Designing a minibinder against DlpA

A binder must repay the cost of stripping water from its target by fitting nonpolar surfaces closely and finding partners for any polar groups it buries. This site on DlpA, a protein from Basidiomycota, poses both problems, with hydrophobic and charged residues spread over strands, loops and a helix.

The target sequence, possibly one domain of the protein, is: MYSPSYLASPDVRVCGPAYTVKMVSQQDTTAPKPKQHFVDAAQAYPGHVMVVTAPSLNRSAVWGGLMTARAQYLDLKGVVLDGRCRDLMEHREAGFAVFARGHSTQGQSPFTRPSELNVPITISDPTTEGKEGEGSKNPKMPSVTVRPGDLVLADMDGVVIVPPSVAADVIRQAEKGRREDEKCMQDIKAGMPVKEAFAKNRT

The starting binder, 72 residues long, is: GTAEYLEKMEELAGHFSFVAEALAKVRRQLRLEIDALRAQGRDEEADAIEEKHSQFLQENSAFSPGSSFSFF

A model of the two together, with the target as the first chain:
């Protein structure tokens, strides 16, 4: 995961409910068109994290510095792009969290356009997309569907999507794991063998 | 509510691996509960849990370094 605003700050992180955006090929004349610019529509979703997907193998940027300026004004917490971004220094100067597949100097037009806003979107590994059958030498990475209102957590390690229906259970289990790991760390640093520390602190 | 979950999730920001592991554990616990109910012949109860969590049980919840994403 890429975050241009992260370049001088190793603790870039974002958390919030998802506002989703589906991009399509510019050549797709049948997919719906949004009634508003997809960043302006975020006015309905303050405190949200925008999640953007784009057609497979798209190499053009789907996000630039003007979009960051508008998103920040509308109180978005950040953006997760299944695509490329540009204007890296502008994101950094704004202090806006941008997580992307990479960097591109090619603009969004004429290659992609927004389509549906705030609908379920699917993120998958583009290197294995469309490859099926027994002949594949690489295992397929499972896809992730992001639905409007899902809790998005992103940091330098990756992006996690937590459906609201399991959020309480996930939080409880994550807090338990973090507490147990901290106790293990203390014991190991004090000289305890790893197996003993795990047996003592992990339930 | 939702605001309660957001505050706790913000505290977990920066702790991706614990959240990802928690998601896997919760999914496994639900599957074990469903399997146990079916083994006891309690299929209507198992169906209710499956229906409530159908998408969560069938899908992945994380994407991590090692995909096509780049880190700068």
């Amino acid at each position: 995961m890429y975050s241009p605003s992260y370049l001088a700050s190793p603790d870039v992180r974002v958390c919030g409910p998802a506002y989703t955006v589906k991009m399509v090929s510019q050549q797709d004349t049948t997919a719906p068109k949004p009634k508003q610019h997809f960043v302006d529509a975020a006015q309905a979703y303050p405190g949200h994290v925008m999640v953007v997907t784009a057609p497979s193998l798209n190499r053009s940027a789907v996000w630039g510095g003007l979009m960051t300026a508008r998103a920040q004004y509308l109180d978005l917490k950040g953006v997760v792009l299944d695509g490329r971004c540009r204007d890296l220094m502008e994101h950094r100067e704004a202090g806006f969290a941008v997580f992307a597949r990479g960097h591109s100097t090619q603009g969004q037009s004429p290659f992609t356009r927004p389509s549906e806003l705030n609908v379920p979107i699917t993120i998958s590994d583009p290197t294995t997309e469309g490859k099926e059958g027994e002949g594949s030498k690489n295992p397929k990475m499972p896809s992730v569907t992001v639905r409007p209102g899902d809790l998005v957590l992103a940091d330098m390690d990756g992006v996690v999507i937590v459906p609201p229906s399991v959020a309480a259970d996930v939080i409880r289990q994550a807090e338990k794991g973090r507490r147990e790991d901290e106790k293990c760390m203390q014991d190991i640093k004090a000289g305890m063998p790893v197996k003993e520390a795990f047996a003592k602190n992990r339930t | 509510g939702t605001a309660e979950y957001l505050e706790k999730m913000e505290e977990l920001a920066g702790h991706f691996s614990f959240v990802a592991e928690a998601l896997a554990k919760v999914r496994r616990q639900l599957r074990l509960e469903i399997d146990a109910l079916r083994a006891q012949g309690r299929d209507e109860e198992a169906d209710a849990i499956e229906e409530k969590h159908s998408q969560f049980l069938q899908e992945n919840s994380a994407f991590s370094p090692g995909s096509s994403f780049s880190f700068f």

All structures and binding effects here come from computation, and none is an experimental measurement. Each candidate is made from the incumbent, the best design so far, and compared with it.

What does L6E/A22L/E59L/F71E do to the starting design?

Prediction: The candidate ranks far worse and is dropped. Binder Leu59 cannot form the salt bridge that Glu59 makes with target Arg147. Binder Phe71 lies against target Tyr6 and Met156, whereas Glu71 brings a charge beside target Phe99. Either change could hurt, but their effects are not separated here.

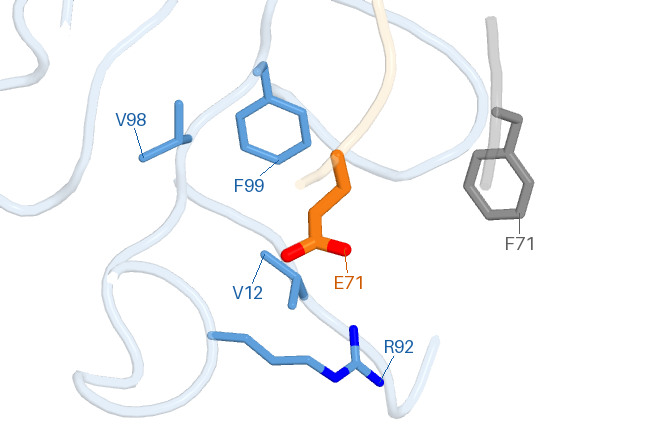
F71E near target Val98 and Phe99, with the old binder laid onto the new pose, the old side chain gray, the new one orange and target residues blue. Dashes in these pictures mark polar contacts in a single prediction; the text counts only contacts that most of the models share.

How does A13S/K25Y/A62V/P65F fare?

Prediction: It ranks better, and all four edits carry forward. Binder Pro65 touches target Asp157, while Phe65 spreads across target Val80, Leu81, Asp82, Ala100 and Arg101. Binder Tyr25 also rests on target Gln173, which the lysine only grazes. The surface buried by these rings may explain the gain, though no edit is tested alone.

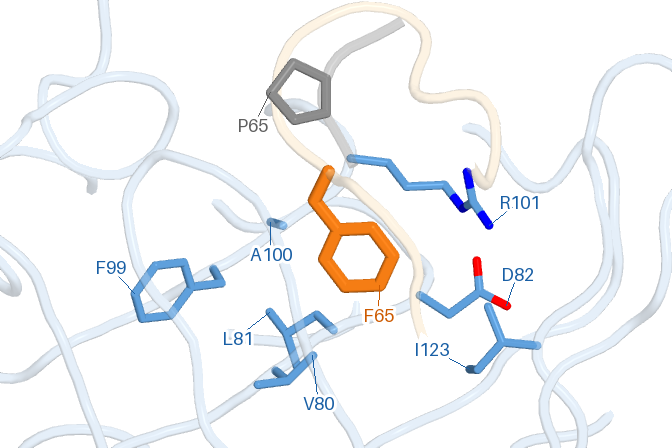
P65F, overlaid on the new pose, with target Val80, Leu81, Ala100 and Arg101.

What follows from Y5I/V19E/F65K?

Prediction: This is a poorer predicted binder, so the incumbent stays. The pose moves, and binder Lys65 finds no lasting partner to replace those of the phenylalanine. Binder Glu19 gains a salt bridge to target Arg178, but leaves target Val160 and puts a carboxylate among target Leu153, Val170 and Ala174, where shedding water is probably costly.

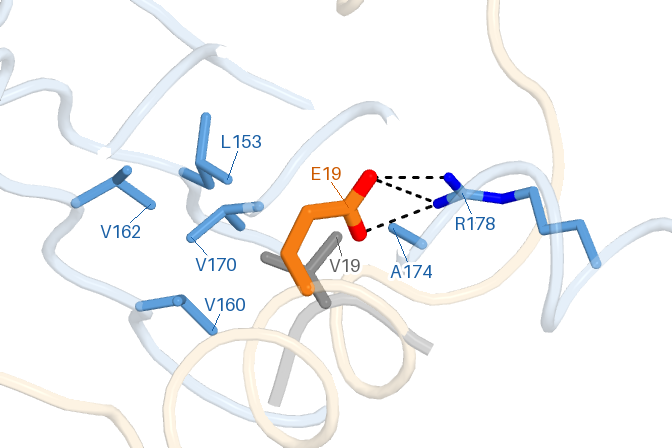
V19E with target Leu153, Val160, Val170 and Arg178.

Where does Y5I/S13Y/V26N/F69Y rank?

Prediction: It ranks far worse and is set aside. Binder Asn26 keeps target Asp169 but loses the valine's nonpolar contacts with target Val166 and Val170. Binder Ile5 again lacks the tyrosine's contact with target Ala168. New packing by binder Tyr13 on target Arg13, and by binder Tyr69 on target Tyr2, apparently does not compensate.

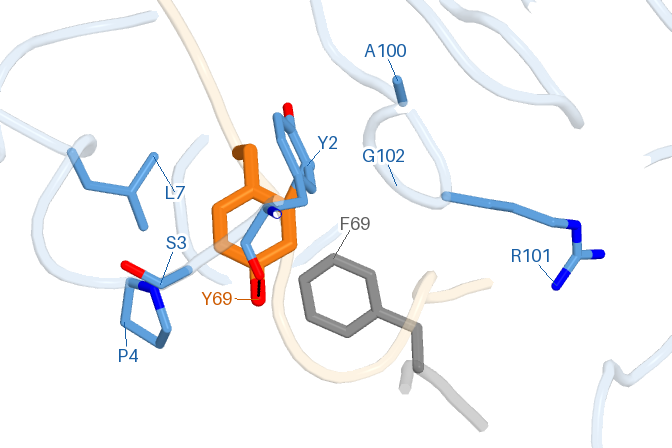
F69Y, overlaid on the new pose, with target Tyr2, Leu7 and Arg101.

What is the effect of M9I/F18I/V26Y/F65Y?

Prediction: The ranking is about level, and the incumbent remains. In a shifted pose, binder Tyr26 trades contact with target Val170 for a hydrogen bond to target Asp169, and binder Tyr65 moves to target Asp157 and Gly158. Binder Ile9 loses target Val162 but gains a backbone hydrogen bond to target Arg13. Gains and losses may cancel.

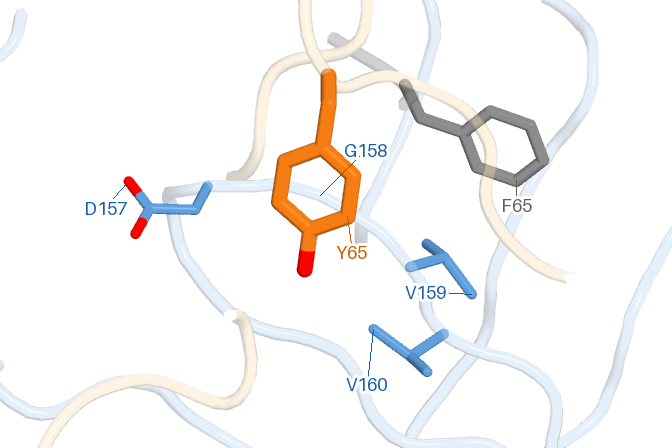
F65Y, overlaid on the new pose, with target Asp157 and Gly158.

How does F18K compare?

Prediction: The candidate is a better predicted binder and becomes the incumbent. On the binder's second helix, Phe18 lies against target Asp181 without complementing its charge. Lys18 forms a salt bridge there while still packing against target Gly177 and Arg178. That pairing seems to outweigh any repulsion from nearby target Arg202.

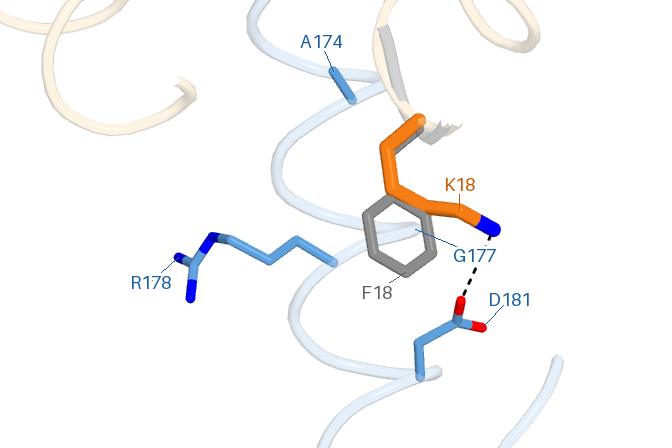
F18K with target Gly177, Arg178 and Asp181.

What happens with Y5F/A22V/L23Y?

Prediction: It ranks far worse and is discarded. Its placement on the target is too uncertain for contacts to explain why. In the incumbent, binder Ala22 and Leu23 both meet target Val170, so larger side chains might crowd the interface, but this is conjecture.

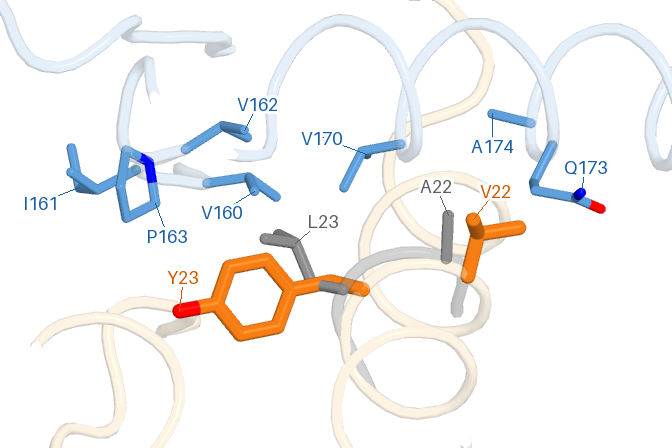
L23Y and A22V with target Val160, Val162, Val170 and Gln173.

How does F16Y/Q55P/F56W turn out?

Prediction: This candidate ranks better, and its three edits are kept. Binder Tyr16 settles against target Leu153, Ala154 and Asp155, whereas Phe16 meets Asp155 and the stretch from Asp157 to Val160. Binder Trp56 offers target Pro163 and Val166 a broader ring system than phenylalanine does. Together these changes may offset the hydrogen bond to target Arg147 that disappears with binder Gln55.

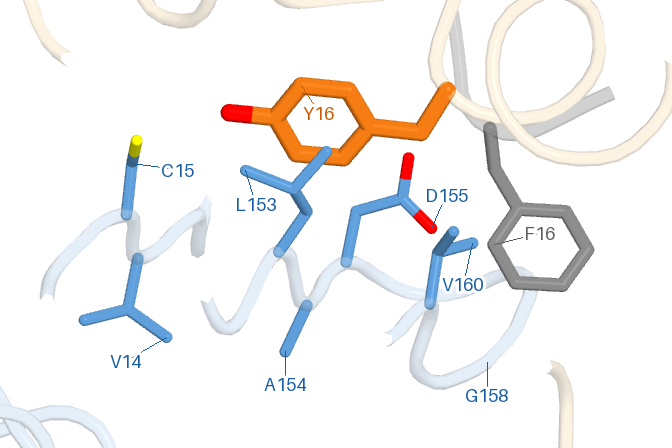
F16Y with target Leu153, Ala154 and Asp155.

What comes of E59L/F65V/F71D?

Prediction: The result is a poorer predicted binder, which is not kept. Binder Leu59 gives up polar bonds to target Thr145 and Arg147. As the pose changes, binder Val65 leaves the patch around target Val80 and Ala100 for target Met1. A new salt bridge from binder Asp71 to target Arg84 appears insufficient to make up the difference.

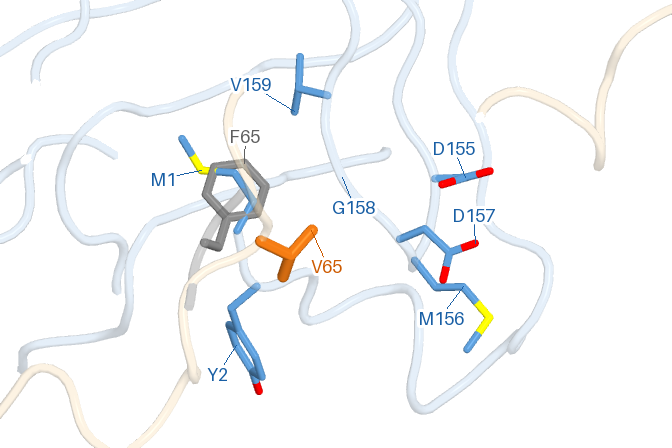
F65V with target Met1, Tyr2 and Asp157.

Where does V19M/Q58W/F71M/F72V stand?

Prediction: It ranks far worse, leaving the incumbent in place. Binder Met19 exchanges the valine's contact with target Leu153 for Ala174, and binder Trp58 finds no stable partner. Binder Val72 gains a backbone hydrogen bond with target Val98, while binder Glu11 and Leu12 lose target Arg178. These mixed changes do not clearly explain so large a drop.

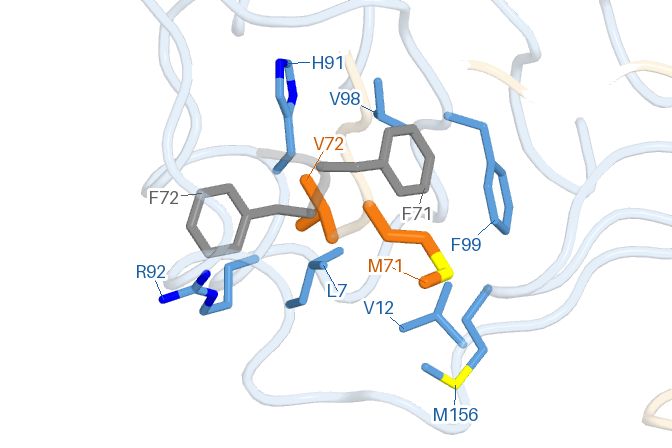
F72V and F71M with target His91, Val98, Phe99 and Met156.

What does W56L do?

Prediction: This single edit gives a far poorer predicted binder, so Trp56 stays. From the binder's long loop, tryptophan covers target Pro163 and Val166, but leucine reaches only Val166. The binder's first helix also loses contacts with target Leu151 and Arg178. Aromatic rings stack well on proline, which suggests that a broad, flat face matters here beyond hydrophobicity.

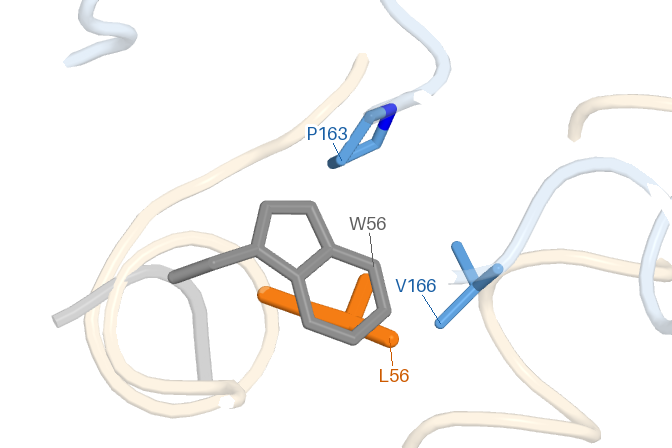
W56L with target Pro163 and Val166.

How does S13Y/K18R/A22N/G66I perform?

Prediction: It ranks worse and is not adopted. Binder Arg18 keeps the positive charge but makes no lasting contact, losing the salt bridge to target Asp181. Binder Asn22 retains only target Gln173, while binder Tyr13 now occupies target Val170 and Ala174. Charge probably helps only when the side chain is positioned to use it.

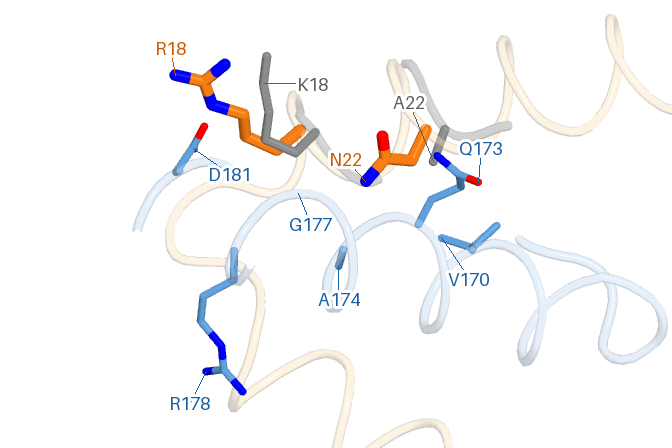
K18R and A22N with target Val170, Gln173 and Asp181.

What is the outcome of Y5W/A22M/P55I/F63L?

Prediction: The candidate ranks far worse, and the incumbent holds. Binder Phe63 nestles among target Val80, Ile123, Val144, Val159 and Ile161, with a backbone hydrogen bond to Val159. Leu63 keeps only Val144. Underfilling this hydrophobic pocket is a plausible cause, although binder Met22 also loses the alanine's contact with target Val170.

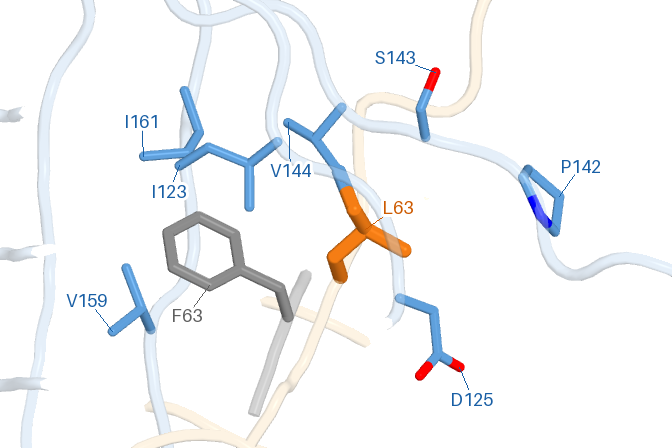
F63L with target Ile123, Val144, Val159 and Ile161.

What does E59L do on its own?

Prediction: It makes a poorer predicted binder, and Glu59 is retained. The binder's glutamate forms a hydrogen bond with target Thr145 and a salt bridge with target Arg147. Leucine can form neither and finds no steady packing in exchange, which points to the value of those polar bonds.

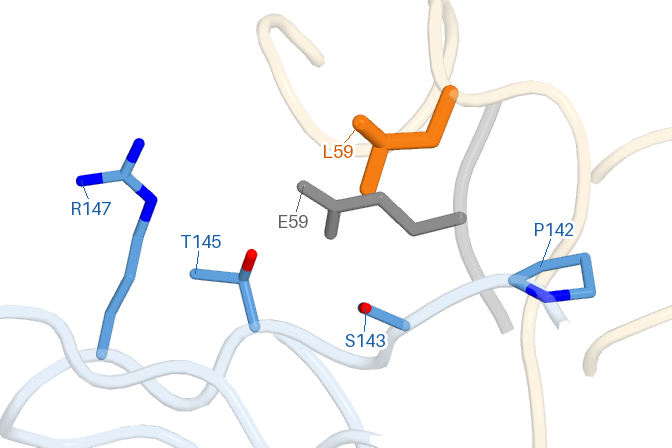
E59L with target Ser143, Thr145 and Arg147.

How does L12I rank?

Prediction: It ranks worse, so Leu12 stays. On the binder's first helix, leucine lies against target Ala174, Glu175 and Arg178. Isoleucine loses this packing and shows a backbone hydrogen bond to target Arg13 instead. The two are isomers, so the likely difficulty is shape: isoleucine branches closer to the backbone and suits helices less well.

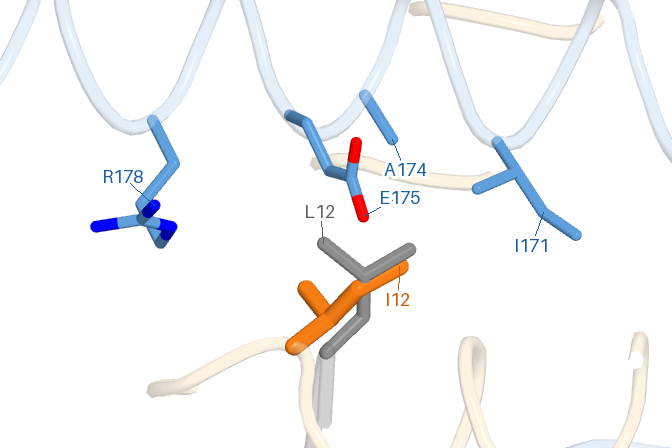
L12I with target Ala174, Glu175 and Arg178.

The best design overall carries A13S/F16Y/F18K/K25Y/Q55P/F56W/A62V/P65F. It ranks far better than the start, and its interface is predicted with confidence.

Its sequence is: GTAEYLEKMEELSGHYSKVAEALAYVRRQLRLEIDALRAQGRDEEADAIEEKHSPWLQENSVFSFGSSFSFF

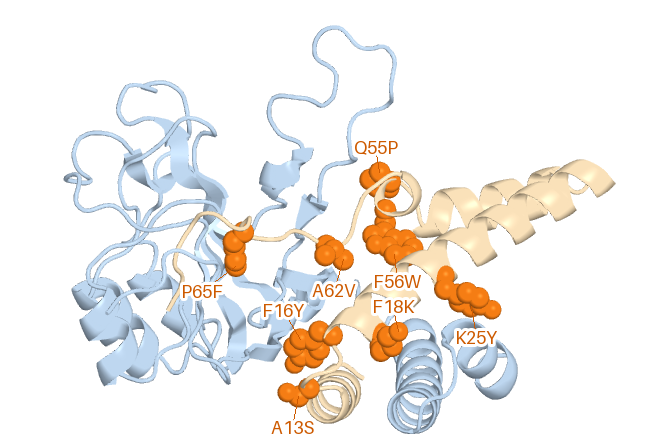
The whole final complex, with the target pale blue, the binder pale orange and side chains that differ from the start as orange spheres.

The predictions favor a binder whose helices fit closely against the target's nonpolar surface, with leucine at binder position 12 and compact hydrophobic residues at 19, 22 and 23, although those three are changed only alongside other edits. In the binder's loop they favor aromatic rings: Trp56 over target Pro163 and Val166 and, on less direct evidence, Phe63 in the pocket by target Val144 and Phe65 by target Ala100. Charges are favored where they meet a partner, as binder Lys18 does with target Asp181 and binder Glu59 with target Arg147. The same predictions argue against shrinking those rings to aliphatic side chains, breaking either salt bridge, or putting charge or extra bulk into the snug middle of the second helix.